# Interface mutations in a minibinder against an MSBL1 antitoxin

The target is an antitoxin from candidate division MSBL1.

Target sequence: MSETVERGGEIRKDPNICDGAPVVEGTRTRVLDIVIAFEHEGLSPDEIVDRYPQLDLGDVHSALSYYYKNVEEIKEALRKKDELWAEK

Starting binder sequence: SNLSEEEQKEKDQKLQEKEVNIILKLEKEGKVEDAEKEAKKVLKKIKDKDIRKAAKIYVKSVQYLKKKLQ

All structures and effects on binding described here are computed, not measured.

## The helical faces opposite target H61 and Y68

The N21K/L24I/Y58I mutant is predicted to fall far short of the starting design, which serves as the template. In the template, binder Y58 (helix 3) lies against target H61, S65 and Y68, while on helix 1, L24 meets target K69 and N21 has no stable partner. The mutant cannot be placed reliably, so no single mutation can be blamed.

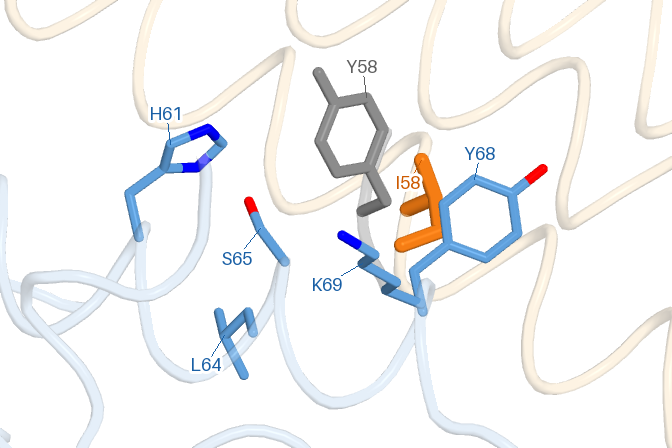
Y58I overlaid on the template pose, with the old side chain gray, the new one orange, and target H61, L64, S65, Y68 and K69 blue. The close-ups each come from a single predicted structure, whose polar contacts are dashed; the discussion ignores those that don't recur across predictions.

For K60F/L65Y/K68A, all on helix 3, the modelled interface is much weaker. Binder F60 adds target P45 to an existing contact with target F38, and Y65 exchanges target L57 for G58. Binder A68 gives up the lysine's salt bridge to target D46, a loss the added aromatic surface may be unable to offset.

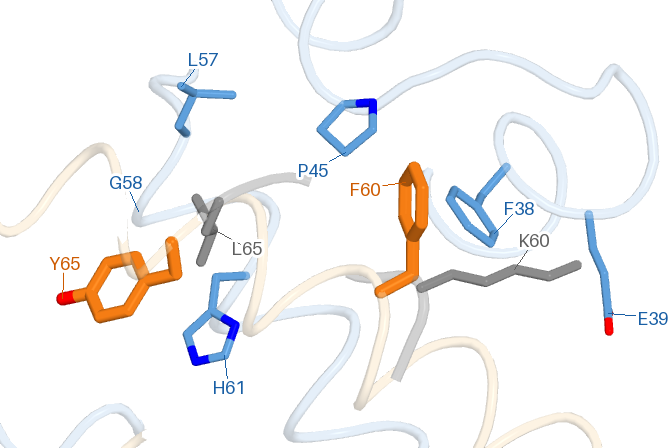
L65Y and K60F with target F38, P45, L57, G58 and H61.

Predicted binding after A55R/S61D/L65Q is far worse than the template's, with no dependable pose. Originally, binder A55 touches target Y68, S61 hydrogen-bonds to target H61, and L65 covers target L57 and H61. Burying charged or polar replacements along this face is probably costly.

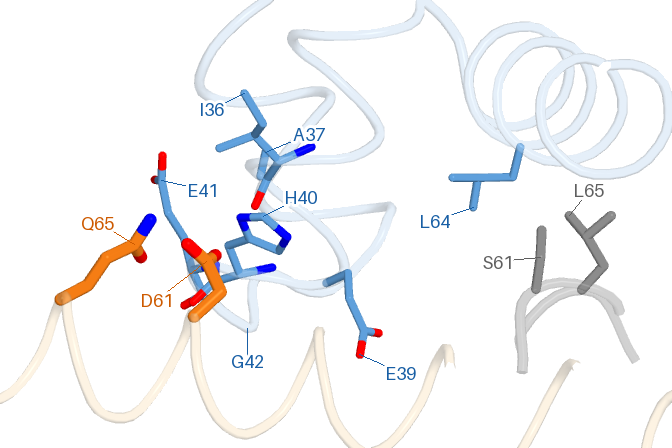
S61D and L65Q overlaid on the template pose, with target I36, A37, E39, H40 and L64.

N21Y/V42M/Y64K underperforms the template by a wide computed margin and yields no reliable complex. Binder N21 and V42 (helix 2) make little or no contact, whereas Y64 rests on target S44, P45 and D46 and hydrogen-bonds to the last. Losing that ring is a plausible cause, though it is not tested alone.

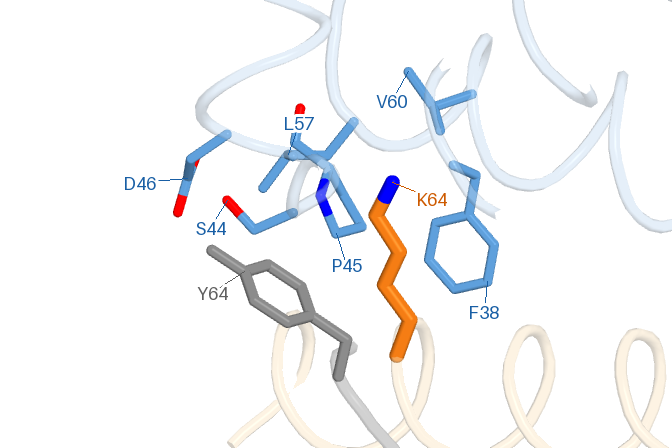
Y64K overlaid on the template pose, with target S44, P45, D46 and L57.

For V20I/V42L/Y58L, the interface is predicted to bind worse. Binder I20 keeps the valine's contacts with target Y68 and K69, L42 makes none, and L58 retains target Y68 but loses H61 and S65. The pose shifts, and new hydrogen bonds from binder Q13 to the target backbone apparently do not repay the lost packing.

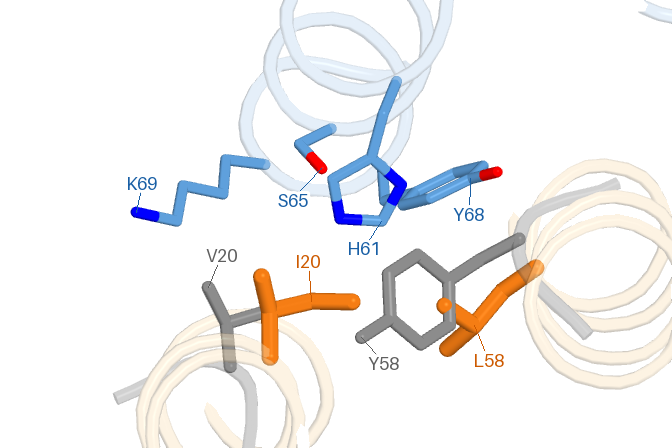
V20I and Y58L with target H61, S65, Y68 and K69.

Modelled binding after E27S, on helix 1, is far below the template's. The glutamate hydrogen-bonds to target H61, which the shorter serine only grazes, and binder L24 also leaves target K69. This single mutation suggests that the present pose depends on reaching the target histidine.

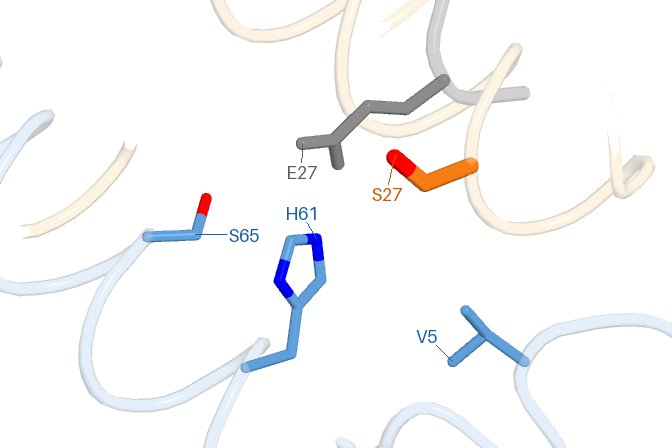
E27S with target V5, H61 and S65.

I57L, on helix 3, is predicted to outperform the template and replaces it. Both isomers sit against target F38, E39, L64 and Y67. Elsewhere, binder E27 gains packing against target H61, while binder K60 and S61 lose some. The contacts do not explain the gain, though leucine's branching may fit this largely hydrophobic patch better.

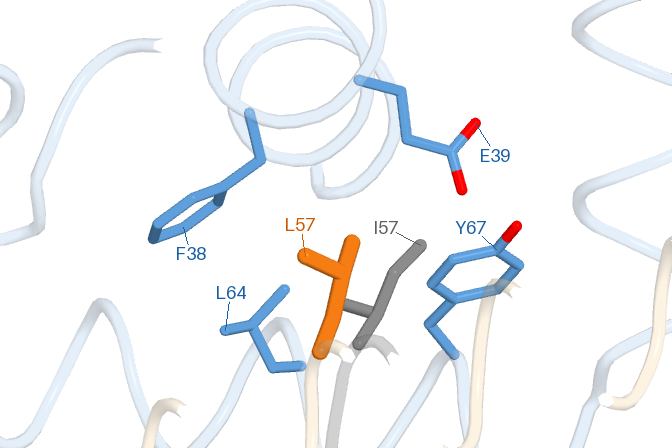
I57L with target F38, E39, L64 and Y67.

## The central contacts and their flanks

For E17Q/I51E/S61H, made on the I57L template, the computed interface is far poorer and its geometry uncertain. Beforehand, binder E17 has no lasting contact, I51 brushes target V71, and S61 hydrogen-bonds to target H61. Either a charge beside the target valine or extra bulk at the center could be responsible.

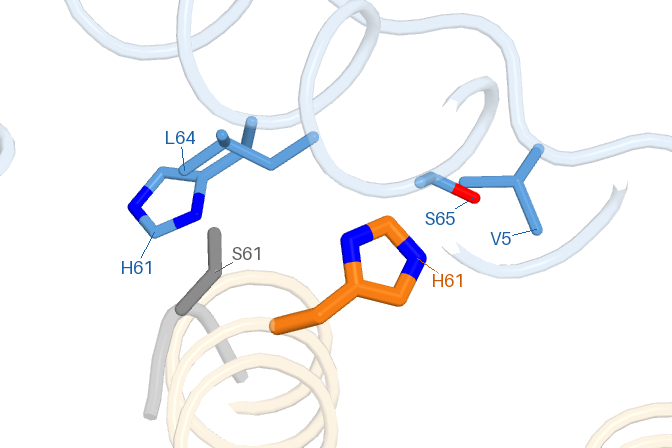
S61H with target V5, H61, L64 and S65.

Binding after Q16M/I51E/S61H is expected to be much worse than the template's, again without a trustworthy pose. Binder Q16 (helix 1) hydrogen-bonds to the backbone of target Y68, which a methionine side chain cannot replicate. The I51E/S61H pair shared with the previous mutant is also suspect, but its members are not separated.

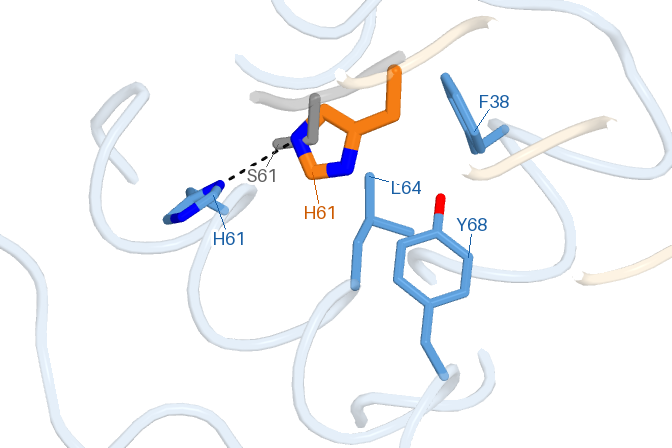
S61H with target F38, H61, L64 and Y68.

I23G/I51R/Y58H ranks far below the template in the predictions. Glycine removes the contact of binder position 23 with target Y68, and H58 no longer reaches target H61 or S65. Binder R51 gains a salt bridge to target E72 and a hydrogen bond to the target Y68 backbone, seemingly too little to make up for thinner central packing.

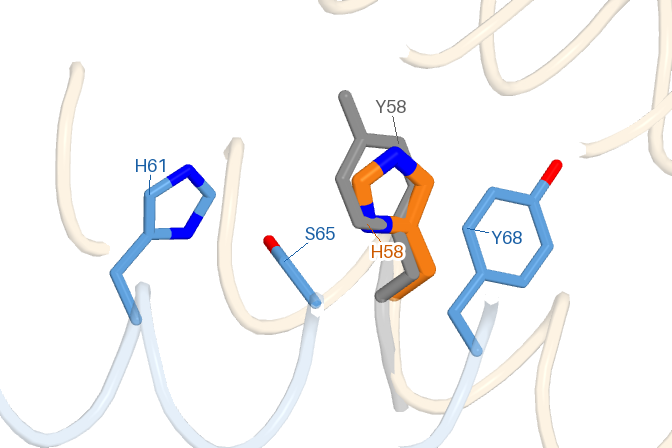
Y58H with target H61, S65 and Y68.

For K28W/E29T/G30N, where helix 1 runs into a loop, the modelled interface is much weaker. None of these positions contacts the target steadily, before or after, yet neighboring binder E27 loses its hold on target H61. The effect may be indirect, since glycine often permits a helix-ending turn that other residues adopt less easily.

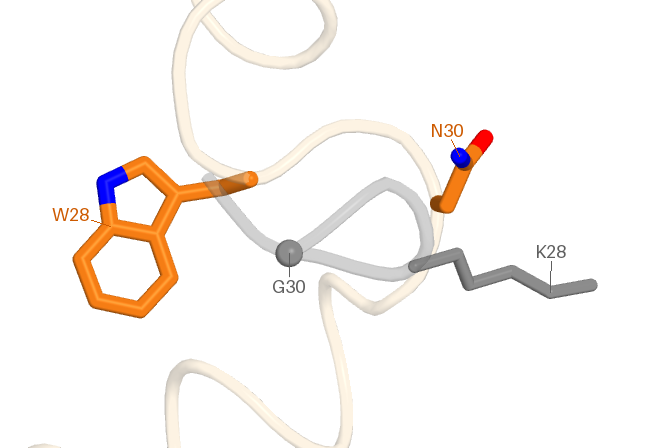
K28W and G30N with the old binder overlaid on the new pose and no target residue near enough to draw.

Predicted binding after Q16M/K53R/Y64W is far worse than the template's. Binder R53 adds a salt bridge to target E39, and W64 keeps the tyrosine's packing against target P45, D46 and L57. However, M16 and W64 lack their predecessors' hydrogen bonds to the target Y68 backbone and target D46, respectively, and either loss could contribute.

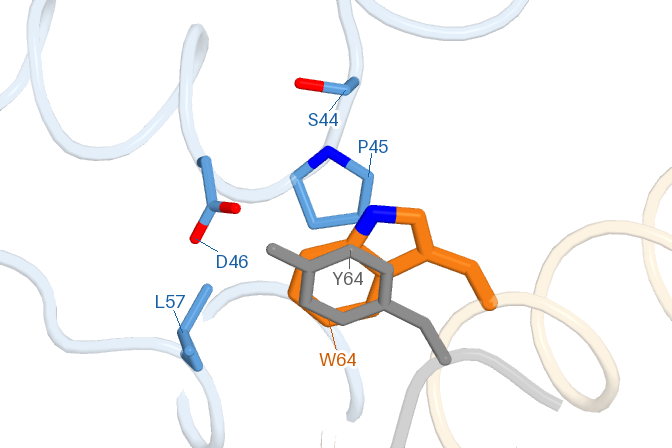
Y64W with target S44, P45, D46 and L57.

Q16M alone greatly underperforms the template in the model. Methionine still touches target Y68, but the backbone hydrogen bond disappears, as does packing by binder I23, L24 and A55. The glutamine amide likely holds helix 1 in register, and its removal could suffice to explain both earlier mutants containing Q16M.

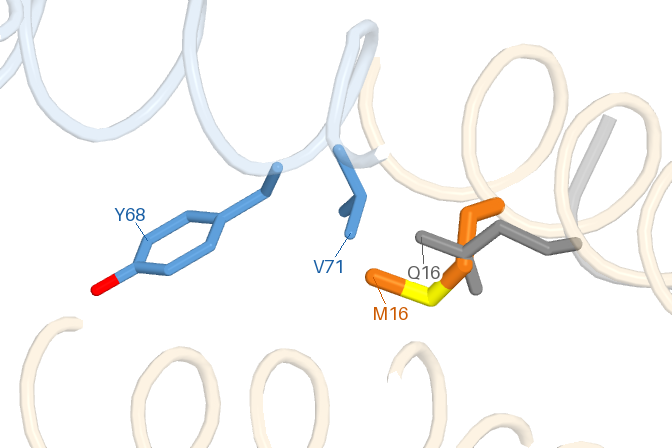
Q16M with target Y68 and V71.

For E27D/E29K/L65Y, the interface is predicted to bind far worse. Binder D27 preserves the hydrogen bond to target H61, its backbone and Y65 both bond to target R7, and K29 stays free. Binder L24 loses target K69, and binder K68 loses its salt bridge to target D46. That bridge is missing from both L65Y mutants and may matter more than the new bonds.

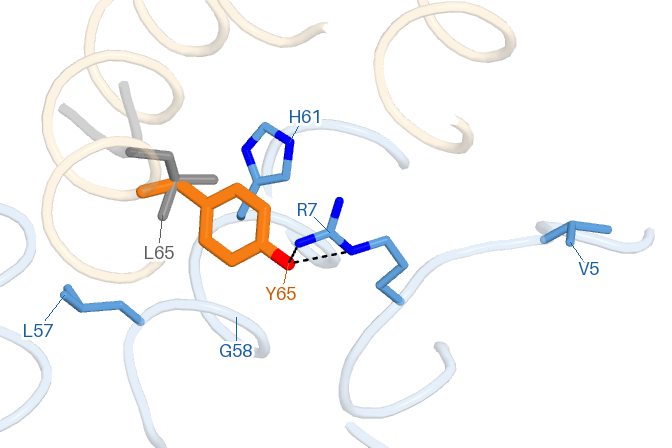
L65Y with target R7, L57, G58 and H61.

Computed binding after Y58L/S61H/Y64W is better than the template's, and all three mutations are carried forward. Binder L58 touches only target Y68, but the new histidine nestles among target F38, H61, L64 and Y68, hydrogen-bonding to target H61 and Y68. Binder W64 spans target S44, P45, D46 and L57. The pose shifts: helix 1 sheds some packing, while its K9 pairs with target E72 and its Q13 bonds to the target backbone.

Each mutation has appeared in a poorer mutant, so context matters. One possibility is that shrinking binder position 58 makes room for the histidine to take over the tyrosine's central role.

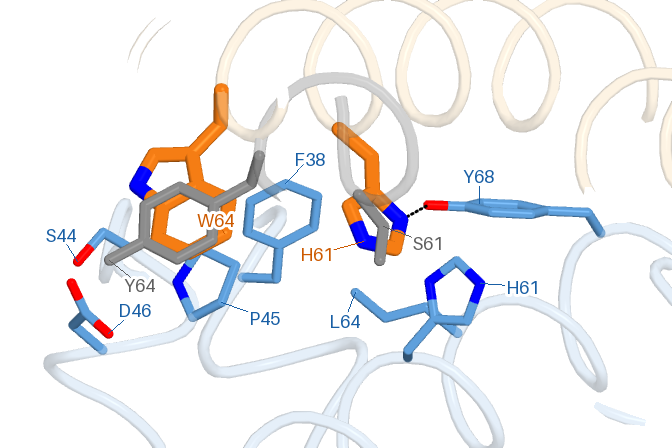
Y64W and S61H with target F38, P45, D46, H61, L64 and Y68.

## Helix 1 and the polar rim

Q13R/L24D/E27Q is predicted to roughly match the new template and is not adopted. Binder R13 trades hydrogen bonds with the backbone of target Y68, K69 and V71 for a salt bridge to target E72. Binder D24 bonds to target S65, and Q27 meets target V5, where the glutamate had no stable contact in this pose. Gains and losses appear to cancel.

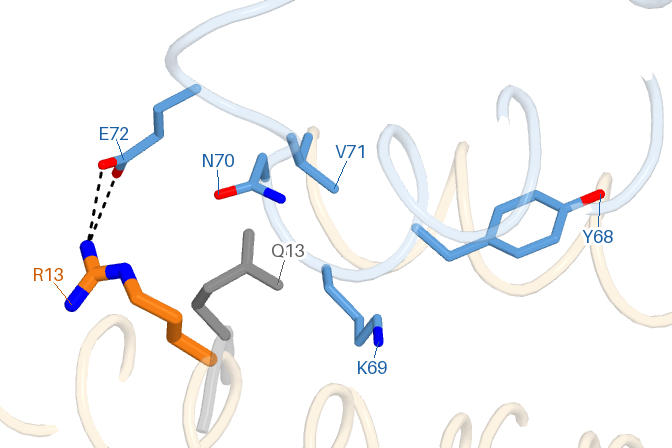
Q13R with target Y68, K69, V71 and E72.

For K9S/L24A/E27P, the modelled interface is weaker. None of the new residues engages the target, so the salt bridge from binder K9 to target E72 is lost, although a close approach to the like-charged target K75 goes too. Proline may also distort the end of helix 1.

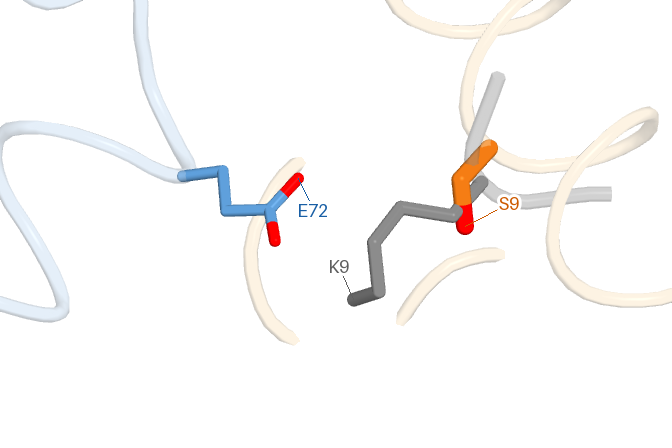
K9S with target E72.

Predicted binding after L24N/E27I/K53R is better than the template's, and the mutant is kept. Where binder L24 only skimmed the surface, N24 hydrogen-bonds to target H61 and S65. Binder I27 gains a nonpolar contact with target V5, and R53 turns a marginal contact with target E39 into a salt bridge. Each suits its partner chemically, but their separate contributions are unresolved.

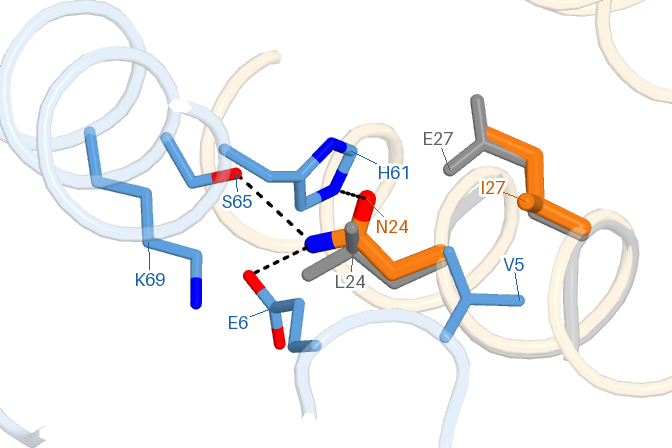
L24N and E27I with target V5, H61, S65 and K69.

## The complete interface

The best design carries L24N, E27I, K53R, I57L, Y58L, S61H and Y64W. It is predicted to bind far better than the starting design, with a confidently modelled interface.

Final binder sequence: SNLSEEEQKEKDQKLQEKEVNIINKLIKEGKVEDAEKEAKKVLKKIKDKDIRRAAKLLVKHVQWLKKKLQ

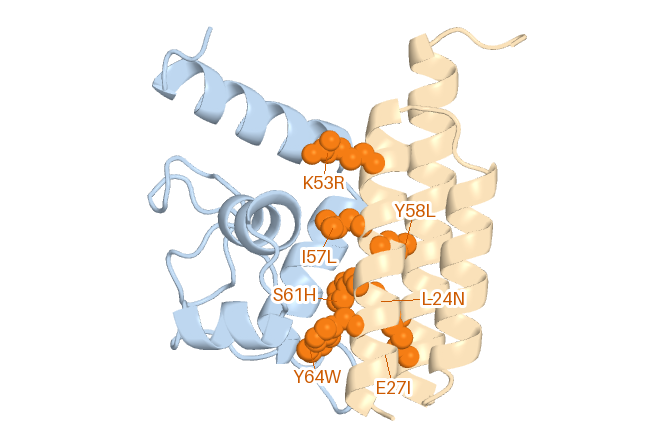
The final complex, with the target pale blue, the binder pale orange, and side chains that differ from the start as orange spheres.

The predictions favor a helix 3 that covers the target's aromatic and aliphatic surface: leucine at binder position 57 against target F38 and Y67, and an aromatic ring at 64 over target P45. At the center, they favor leucine at 58 together with histidine at 61, which both packs and hydrogen-bonds with target H61 and Y68. Complementary charges line the rim, pairing binder K9, D50, R53 and K68 with target E72, K75, E39 and D46, respectively.

On helix 1, the models favor amide side chains, with Q13 and Q16 bonding to the backbone around target Y68, and N24 to target H61 and S65. Position 27 depends on the pose: glutamate reaches target H61 in the original arrangement, while isoleucine meets target V5 in the shifted one.

The predictions disfavor methionine at binder position 16, as well as combinations that break the salt bridge to target D46, put a charge at binder position 51, alter the turn after helix 1, or shrink binder Y58 without supplying another partner for target H61.